Biochemist: This site on a DUF59 domain-containing protein from Actinomycetota mixes greasy helical side chains with acids, amides and lysines. How does a binder cover the nonpolar part while satisfying the polar groups around it? Our starting point is a 93-residue minibinder.

The target sequence is: MAENVTLTTKGSGDSESEDQEIIGIVWSTLSQVYDPELGIDLVSLGLIYDVSKDGDTVNIKMTLTTPGCPASENLPDMAQLSVSFALKDRAKVNLDVVWDPPWDVSMMNPDTAMGLGF

The starting binder is: SKKEKFEELVDKLMEKDEIMSRLGTTRMDEEEAIEVIDRMKEFVRENAEDYEDLLDALEELVSAIDKFYETTGRKINLGTILRVFAIKAALAQ

Predicted complex (target, then binder):
């Protein structure tokens, strides 16, 4: 199951609609970024732990399925560049790779996990 | 399809351009990444029939690369740049 069931925004009053649109674009963009080993997008894998906006900055927290795996080492850069490309000048993008909690298969979308035999 | 057309273009570029072949195995600093994009623009002008949308996307990618380096200071792999461009090209409707 995807861990992000709540969108968090920290906009000033009348900017809440813009923040929600930006956060939506971020989630949509991340769902187009694929893990090269599994051929599955980052959102379905449950790798995106948080997306929030604070002022003009979007903050993304993500993890990897296997720490130190060479095949996955470019995923954070790909995610950050993809989101920056999609957002243009609408927000600055900060992305942190985090390891707590450690990722495990229960974080996957259930349909995705079933397709992989989990 | 746009994806197939893009993949053919990238394959031709990698075969014909010695600089692109050299950079395909290394991580690049900002100056090197911009040089890659400039070579891609030149190649697109010479080899694609409907190149205006591709050139516009490449200019947008330059802006995204600038922000990436400003934010992170990390070097980028050529494969990362190409995959990000492919995502944008597929979404440009």
């Amino acid at each position: 199951m995807a861990e992000n069931v709540t969108l968090t925004t920290k906009g000033s009053g009348d900017s809440e609609s813009e923040d929600q649109e930006i956060i939506g674009i971020v989630w949509s963009t991340l769902s187009q970024v694929y893990d090269p080993e599994l051929g599955i997008d980052l959102v379905s894998l449950g790798l995106i732990y948080d997306v929030s906006k604070d002022g003009d900055t979007v903050n993304i927290k993500m993890t990897l399925t296997t720490p130190g795996c060479p095949a996955s080492e470019n995923l954070p850069d790909m995610a950050q560049l993809s989101v920056s490309f999609a957002l243009k000048d609408r927000a600055k993008v900060n992305l942190d790779v985090v390891w707590d909690p450690p990722w495990d298969v229960s974080m996957m979308n259930p349909d995705t996990a079933m397709g992989l035999g989990f | 399809s746009k994806k197939e057309k893009f993949e053919e273009l990238v394959d031709k570029l990698m075969e014909k351009d010695e600089i692109m072949s050299r950079l395909g195995t290394t991580r690049m600093d900002e100056e090197e990444a911009i040089e890659v994009i400039d070579r891609m623009k030149e190649f697109v002008r010479e080899n694609a029939e409907d190149y205006e949308d591709l050139l516009d996307a490449l200019e947008e990618l330059v802006s995204a690369i600038d922000k990436f380096y400003e934010t992170t200071g990390r070097k980028i792999n050529l494969g990362t740049i190409l995959r990000v461009f492919a995502i944008k090209a597929a979404l440009a409707q």

Structural biologist: All the structures and changes in binding here come from computation, not measurement. Initially, binder helices 4 and 5 cover target Met78, Leu81 and Phe85, while loop arginines reach target Glu73 and Asp77. Each trial mutates the binder and is compared with the parent sequence, the best design so far.

Biochemist: What happens in trial 1, with E60D, T80V and V84A?

Structural biologist: They are predicted to stabilize the complex, and all enter the parent sequence. In helix 4, Asp60 keeps the salt bridge to target Lys88. In helix 5, Val80 adds target Asn74 to threonine's contacts with Asp77 and Met78. Ala84 gives up target Met78 and Phe85 but retains Leu81 and Ser82. Binder Leu91 now reaches target Ser28 and Thr29, so a smaller residue 84 may let the helix settle, though no mutation is isolated.

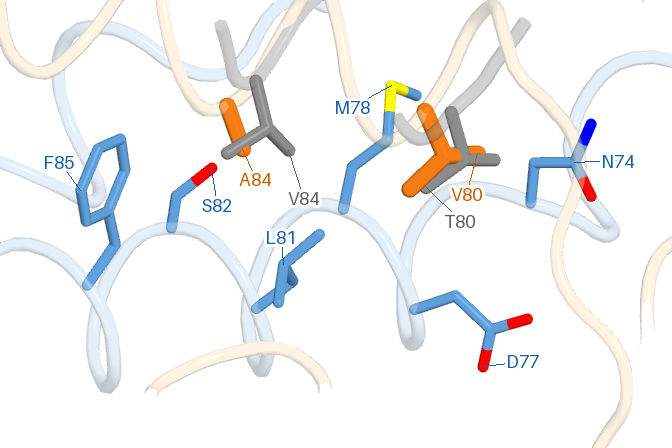
V84A and T80V near target Met78, Leu81 and Phe85, with old side chains gray, new ones orange and target residues blue. In every panel, a dashed line is a polar contact in that particular model; the description keeps to bonds found in a majority of the models.

Biochemist: Trial 2 brings T71Q, R83N and K88Y.

Structural biologist: The ranking is essentially unchanged, so the parent sequence stays. Gln71 hydrogen-bonds to the backbone of target Val93, and Asn83 touches target Met78 as arginine did. Tyr88 replaces a repulsion from target Lys88 with a hydrogen bond. However, the binder's bond to the target Phe85 backbone goes, as does Leu91's contact with target Ser28. Gains and losses may cancel.

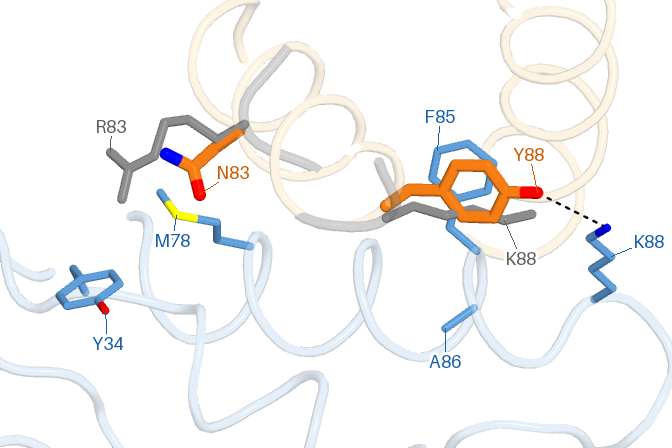
K88Y and R83N beside target Met78, Phe85 and Lys88.

Biochemist: And I76L, F85W and L91F in trial 3?

Structural biologist: That design ranks far worse. Loop residue Leu76 gains contact with target Leu81, but Trp85 loses the packing between the binder's and target's Phe85 rings. Phe91 moves from target Ser28 and Thr29 to Gln32. The larger aromatics may fit poorly along helix 5.

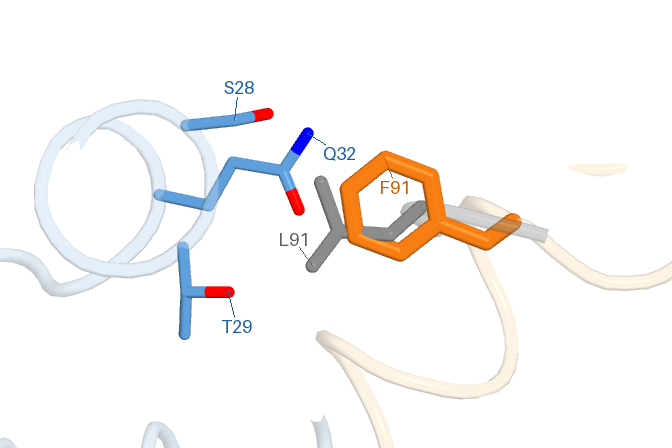
L91F with target Ser28, Thr29 and Gln32.

Biochemist: Trial 4 makes two loop residues hydrophobic, through R74I and N77L.

Structural biologist: They are predicted to destabilize the complex severely, leaving no reliable binding mode. Binder Asn77 only grazed target Asn74, but Arg74 formed a salt bridge with target Asp77. Isoleucine cannot offer that charge, which is a plausible cause.

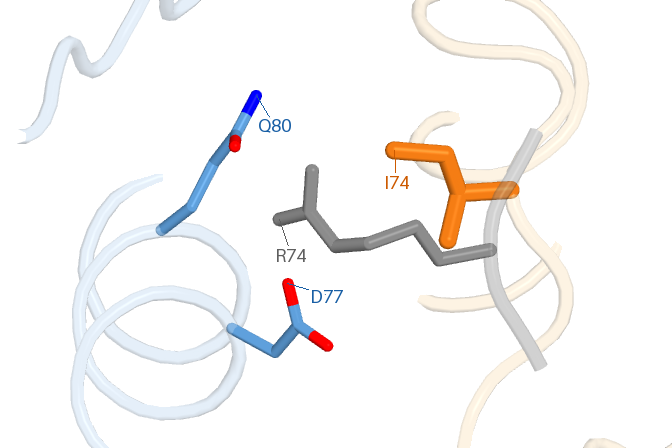
R74I near target Asp77 and Gln80.

Biochemist: How do I65V, A84E and F85L fare in trial 5?

Structural biologist: They rank much worse. Val65, like isoleucine, hardly meets target Leu81. Leu85 spreads over target Leu81, Ser82 and Phe85, but Glu84 leaves Leu81 and Ser82 for Met78, and binder Val80 loses its contacts. A long, charged side chain at 84 probably suits this largely nonpolar patch badly.

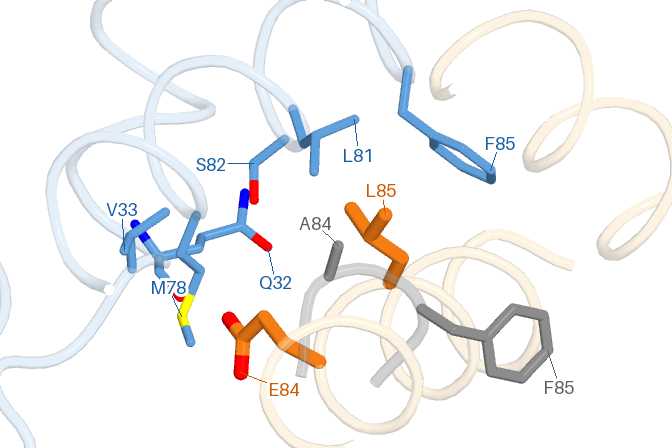
A84E and F85L near target Met78, Leu81 and Phe85, with the old binder superimposed on the new pose.

Biochemist: What about D60M and I81A, in trial 6?

Structural biologist: The ranking falls sharply, and the binder cannot be placed with confidence. Methionine cannot replace Asp60's salt bridge to target Lys88. Binder Ile81 only brushed target Leu81, but trimming it might weaken the binder's own core.

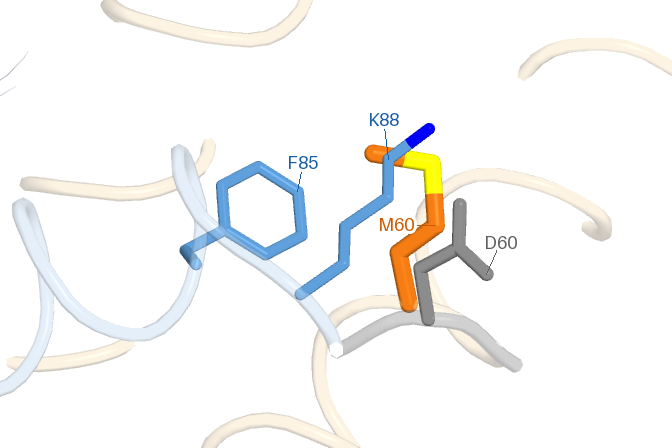
D60M beside target Phe85 and Lys88.

Biochemist: Trial 7 combines T71Q, V80L and A90Y.

Structural biologist: Together they are predicted to destabilize the complex greatly. Gln71 remains peripheral, and Tyr90 in helix 5 finds no lasting partner. Leu80 keeps target Asn74 and Met78 but loses Asp77, while binder Ala84 loses target Ser82. Leucine may be too long for the space valine fills.

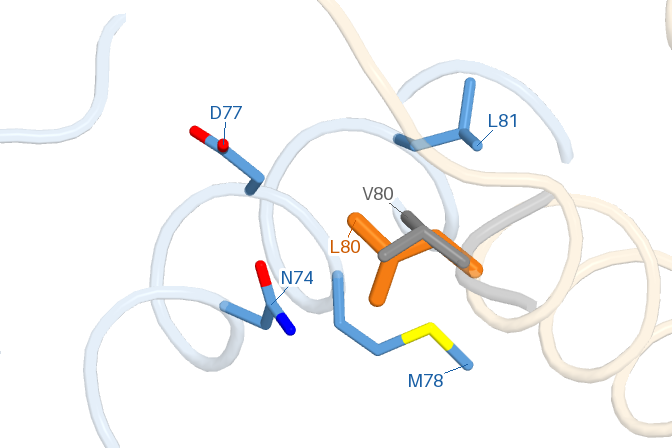
V80L among target Asn74, Asp77, Met78 and Leu81.

Biochemist: What do A64P and R83P do in trial 8?

Structural biologist: They rank far worse, with no dependable pose. Ala64 lay against target Phe85 and Arg83 against target Met78. Proline lacks the backbone NH that a helix needs, so both interface helices are probably distorted.

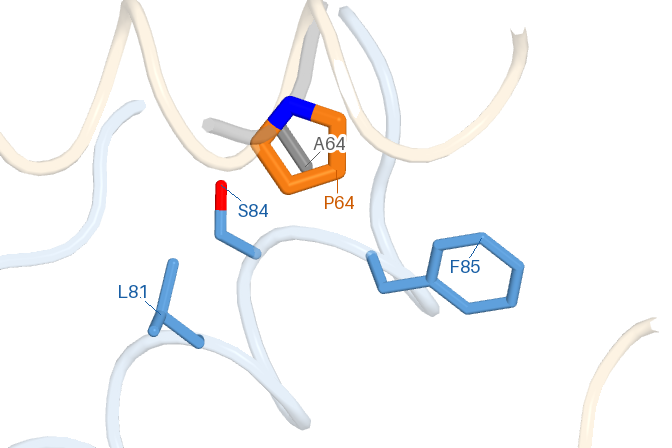
A64P near target Leu81, Ser84 and Phe85.

Biochemist: Trial 9 enlarges two alanines, with A64L and A84I.

Structural biologist: A large destabilization is predicted, and no convincing complex emerges. Ala64 rested on target Phe85, and Ala84 on target Leu81 and Ser82. Where helices approach closely, extra hydrophobic bulk may push them apart, although either mutation could be responsible.

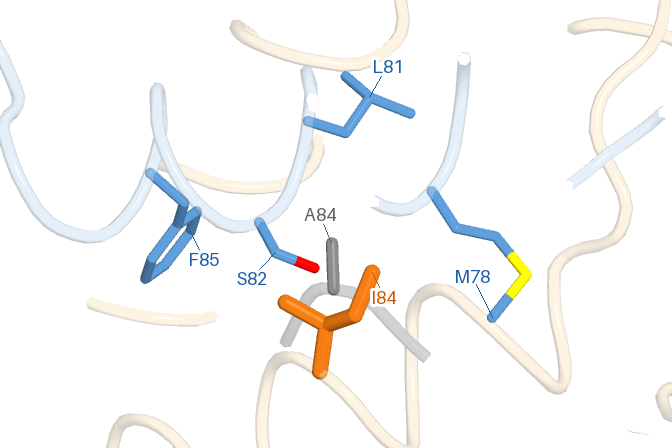
A84I facing target Met78, Leu81, Ser82 and Phe85.

Biochemist: And trial 10, with F68Y and R74K?

Structural biologist: It ranks far below the parent sequence. Tyr68 in helix 4 preserves phenylalanine's packing on target Asp77, Gln80 and Leu81 and adds a hydrogen bond to Asp77. Lys74 keeps the salt bridge to that same aspartate. These contacts do not explain the drop.

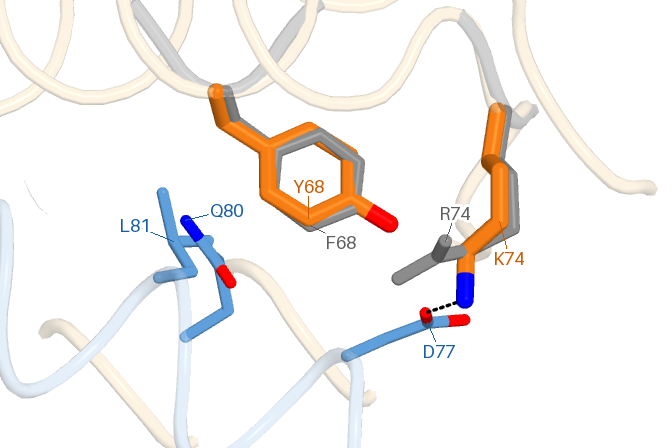
F68Y and R74K with target Asp77, Gln80 and Leu81.

Biochemist: Trial 11 pairs L61F with V80Q.

Structural biologist: The pair is predicted to destabilize the complex heavily, and the binder's position becomes uncertain. Leu61 in helix 4 touched target Phe85, while Val80 nestled against target Asn74, Asp77 and Met78. Both replacements are bigger and may crowd the interface, with glutamine also bringing an amide that needs partners.

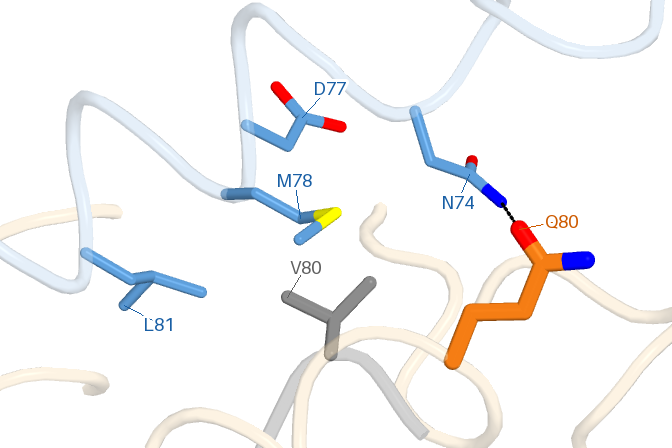
V80Q near target Asn74, Asp77 and Met78.

Biochemist: What follows from I87K and K88D in trial 12?

Structural biologist: The design ranks worse, and the binder shifts. Ile87 in helix 5 covered target Gln32, Val33 and Ser82, whereas Lys87 holds on to nothing. Asp88 removes the like-charge pairing with target Lys88 but abandons target Phe85. The lost packing may outweigh any electrostatic relief.

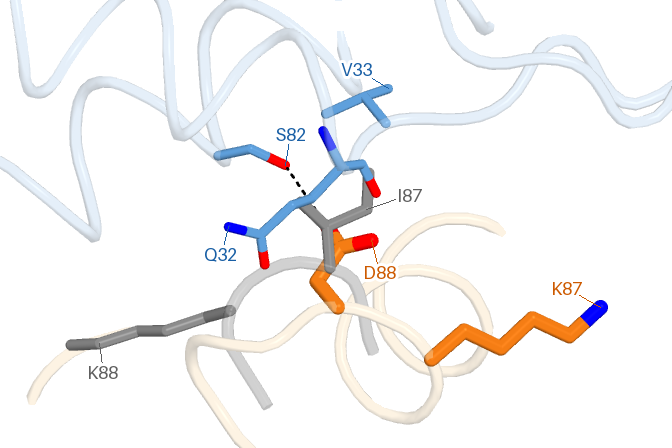
I87K and K88D near target Gln32, Val33 and Ser82, with the old binder overlaid on the new pose.

Biochemist: Trial 13 introduces A57V and A84Y.

Structural biologist: This ranks much worse, with a displaced pose. Val57 in helix 4 gains packing on target Phe85, but Tyr84 loses alanine's contacts with target Leu81 and Ser82, and binder Val80 comes away too. Along with the glutamate and isoleucine variants, this suggests little room at 84, though each came with other mutations.

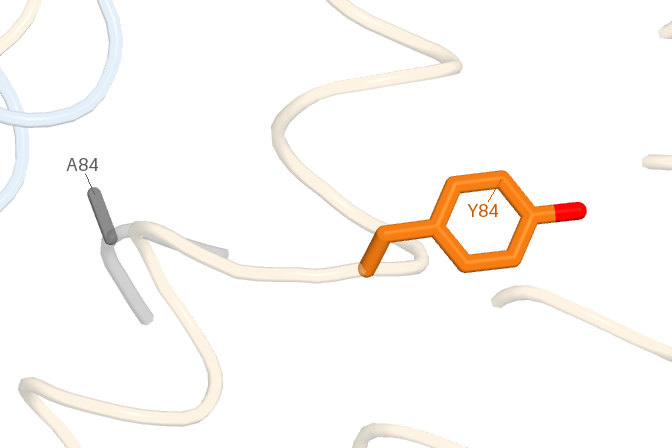
A84Y, with the old binder superimposed on the new pose.

Biochemist: How about L61F with K67I, in trial 14?

Structural biologist: They are predicted to destabilize the complex strongly. Phe61 adds target Leu81 to its Phe85 contact, but binder Asp60 and Lys88 each lose an interaction with that ring or its backbone. Ile67, also in helix 4, forfeits lysine's salt bridge to target Asp89 and hydrogen bond to the target Lys88 backbone. Position 67 may need a polar tip, or Phe61 may disturb its neighbors.

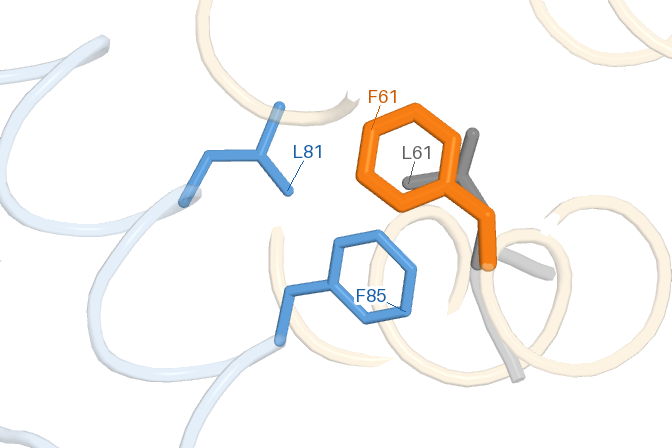
L61F beside target Leu81 and Phe85.

Biochemist: Trial 15 has R27K, V80N and K88M.

Structural biologist: It ranks far worse. Lys27 loses arginine's salt bridges to target Glu73 and Asp77 and its hydrogen bond to Asn74, perhaps because lysine is shorter and has fewer donors. Asn80 scarcely reaches target Met78. Met88 still lies on target Phe85, without the backbone hydrogen bond. Any of these losses could contribute.

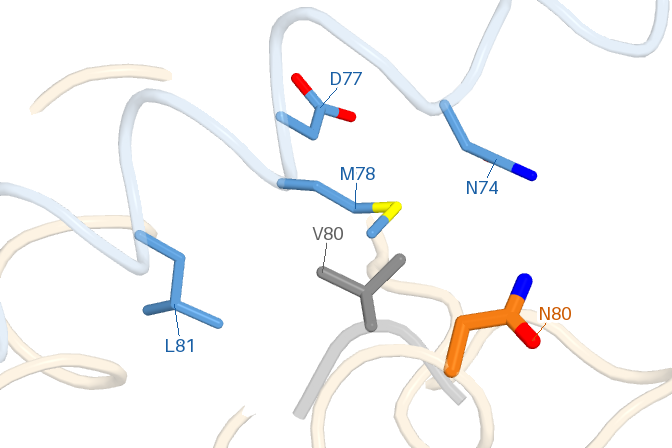
V80N with target Asn74, Asp77 and Met78.

Biochemist: What do S63R, K67Q and K88Y give in trial 16?

Structural biologist: They are predicted to stabilize the complex, and this becomes the parent sequence. Gln67 trades lysine's partners for hydrogen bonds to target Ser84 and the Val93 backbone, plus packing on Lys92. Its amide can both donate and accept, which suits this junction of helix and strand. Arg63, previously a serine out of contact, just brushes target Asp89. Tyr88 rests on target Phe85 without the charge repulsion. K88Y also appeared in a trial with no net gain, so Gln67 is a plausible contributor, but it is not isolated.

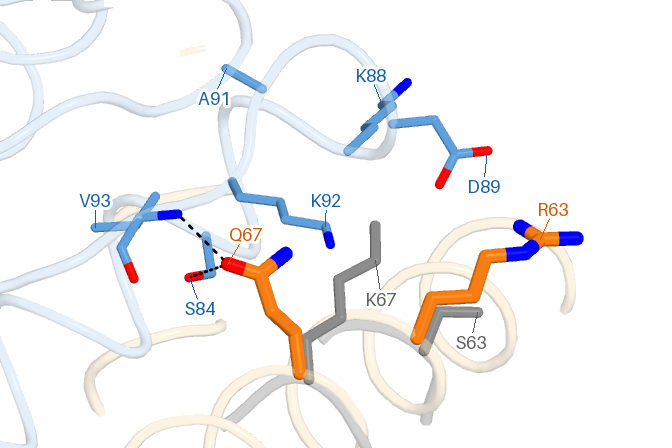
K67Q and S63R near target Ser84, Asp89, Lys92 and Val93.

Biochemist: Trial 17 tries R63Y and N77S.

Structural biologist: The design ranks about level, and the parent sequence is retained. Tyr63 lies against target Lys88 and Asp89, Ser77 loses a faint contact with target Asn74, and binder Ile87 loses target Thr29. Both mutated positions seem peripheral enough to tolerate these changes.

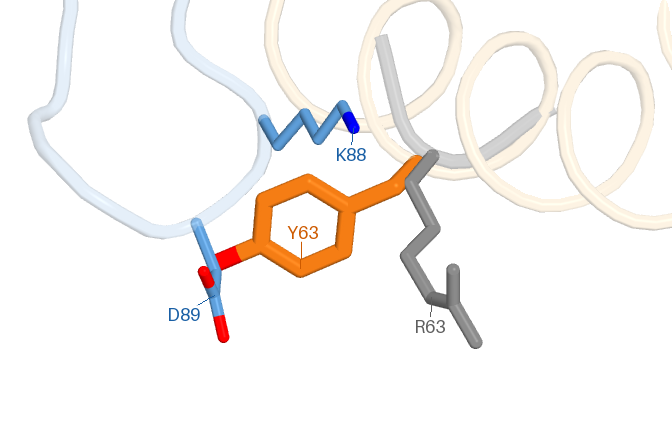
R63Y next to target Lys88 and Asp89.

Biochemist: And R83F with I87V, in trial 18?

Structural biologist: The pair ranks better and joins the parent sequence. Phe83 keeps arginine's contact with target Met78 and adds Val33, placing a nonpolar ring against nonpolar partners. Val87 retains target Gln32 and swaps Thr29 and Val33 for Ser82, possibly making room for that ring. The gain comes despite binder Arg27 losing its salt bridge to target Asp77.

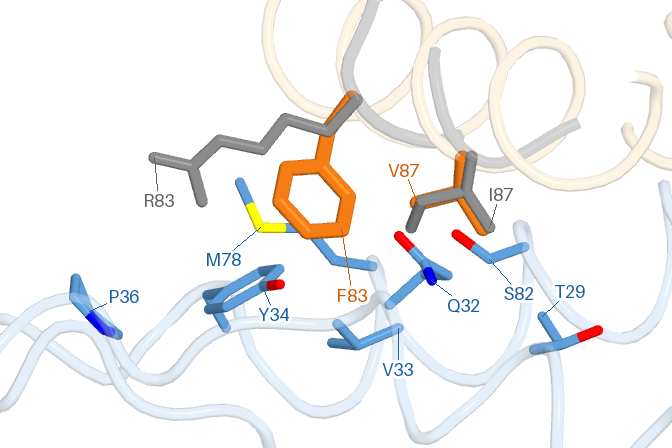
I87V and R83F near target Gln32, Val33, Met78 and Ser82.

Biochemist: Trial 19 makes D17E and G79M.

Structural biologist: These are predicted to destabilize the complex and are dropped. Loop residue 17 has no stable target contact either way, and Met79 in helix 5 only skims target Met78, as glycine did. Binder Arg27 even regains target Asp77, and Val80 reaches target Leu81, so the contacts leave the decline unexplained.

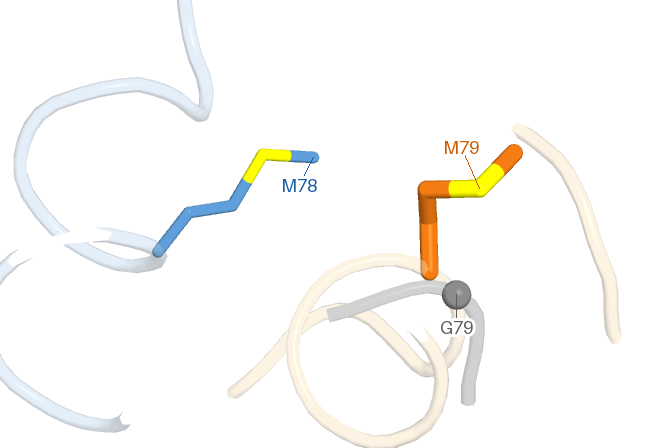
G79M near target Met78.

Biochemist: Which design is best overall?

Structural biologist: The one from trial 18, carrying E60D, S63R, K67Q, T80V, R83F, V84A, I87V and K88Y. It ranks far better than the start, and its interface is predicted with confidence.

Its sequence is: SKKEKFEELVDKLMEKDEIMSRLGTTRMDEEEAIEVIDRMKEFVRENAEDYEDLLDALEDLVRAIDQFYETTGRKINLGVILFAFAVYAALAQ

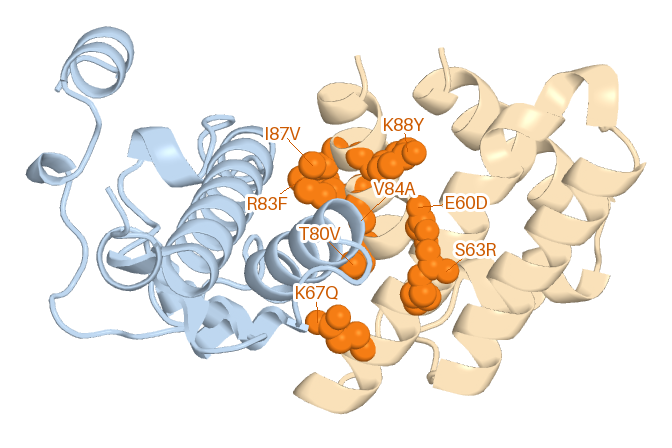
The final complex, with the target pale blue, the binder pale orange and side chains that differ from the start as orange spheres.

Biochemist: So what does this target want from a binder?

Structural biologist: The predictions favor a closely fitted nonpolar center, though mutations came in groups and individual preferences remain inferences. On the binder, that means compact Val80 against target Met78 and small Ala84 and Ala64 against target Leu81 and Phe85. Binder Leu61, Phe85 and Tyr88 also surround target Phe85, while Phe68 covers target Leu81. Binder Phe83, Val87 and Leu91 extend the packing toward target Val33, Gln32 and Thr29.

At the rim, they favor matched polar groups: binder Arg27 for target Glu73 and Asn74, Arg74 for target Asp77, Asp60 for target Lys88, and Gln67 for target Ser84 and the Val93 backbone. They argue against extra bulk at binder positions 61, 64, 80 and 84, charge at 84 or 87, prolines in the interface helices, and hydrophobic replacements for those polar rim residues.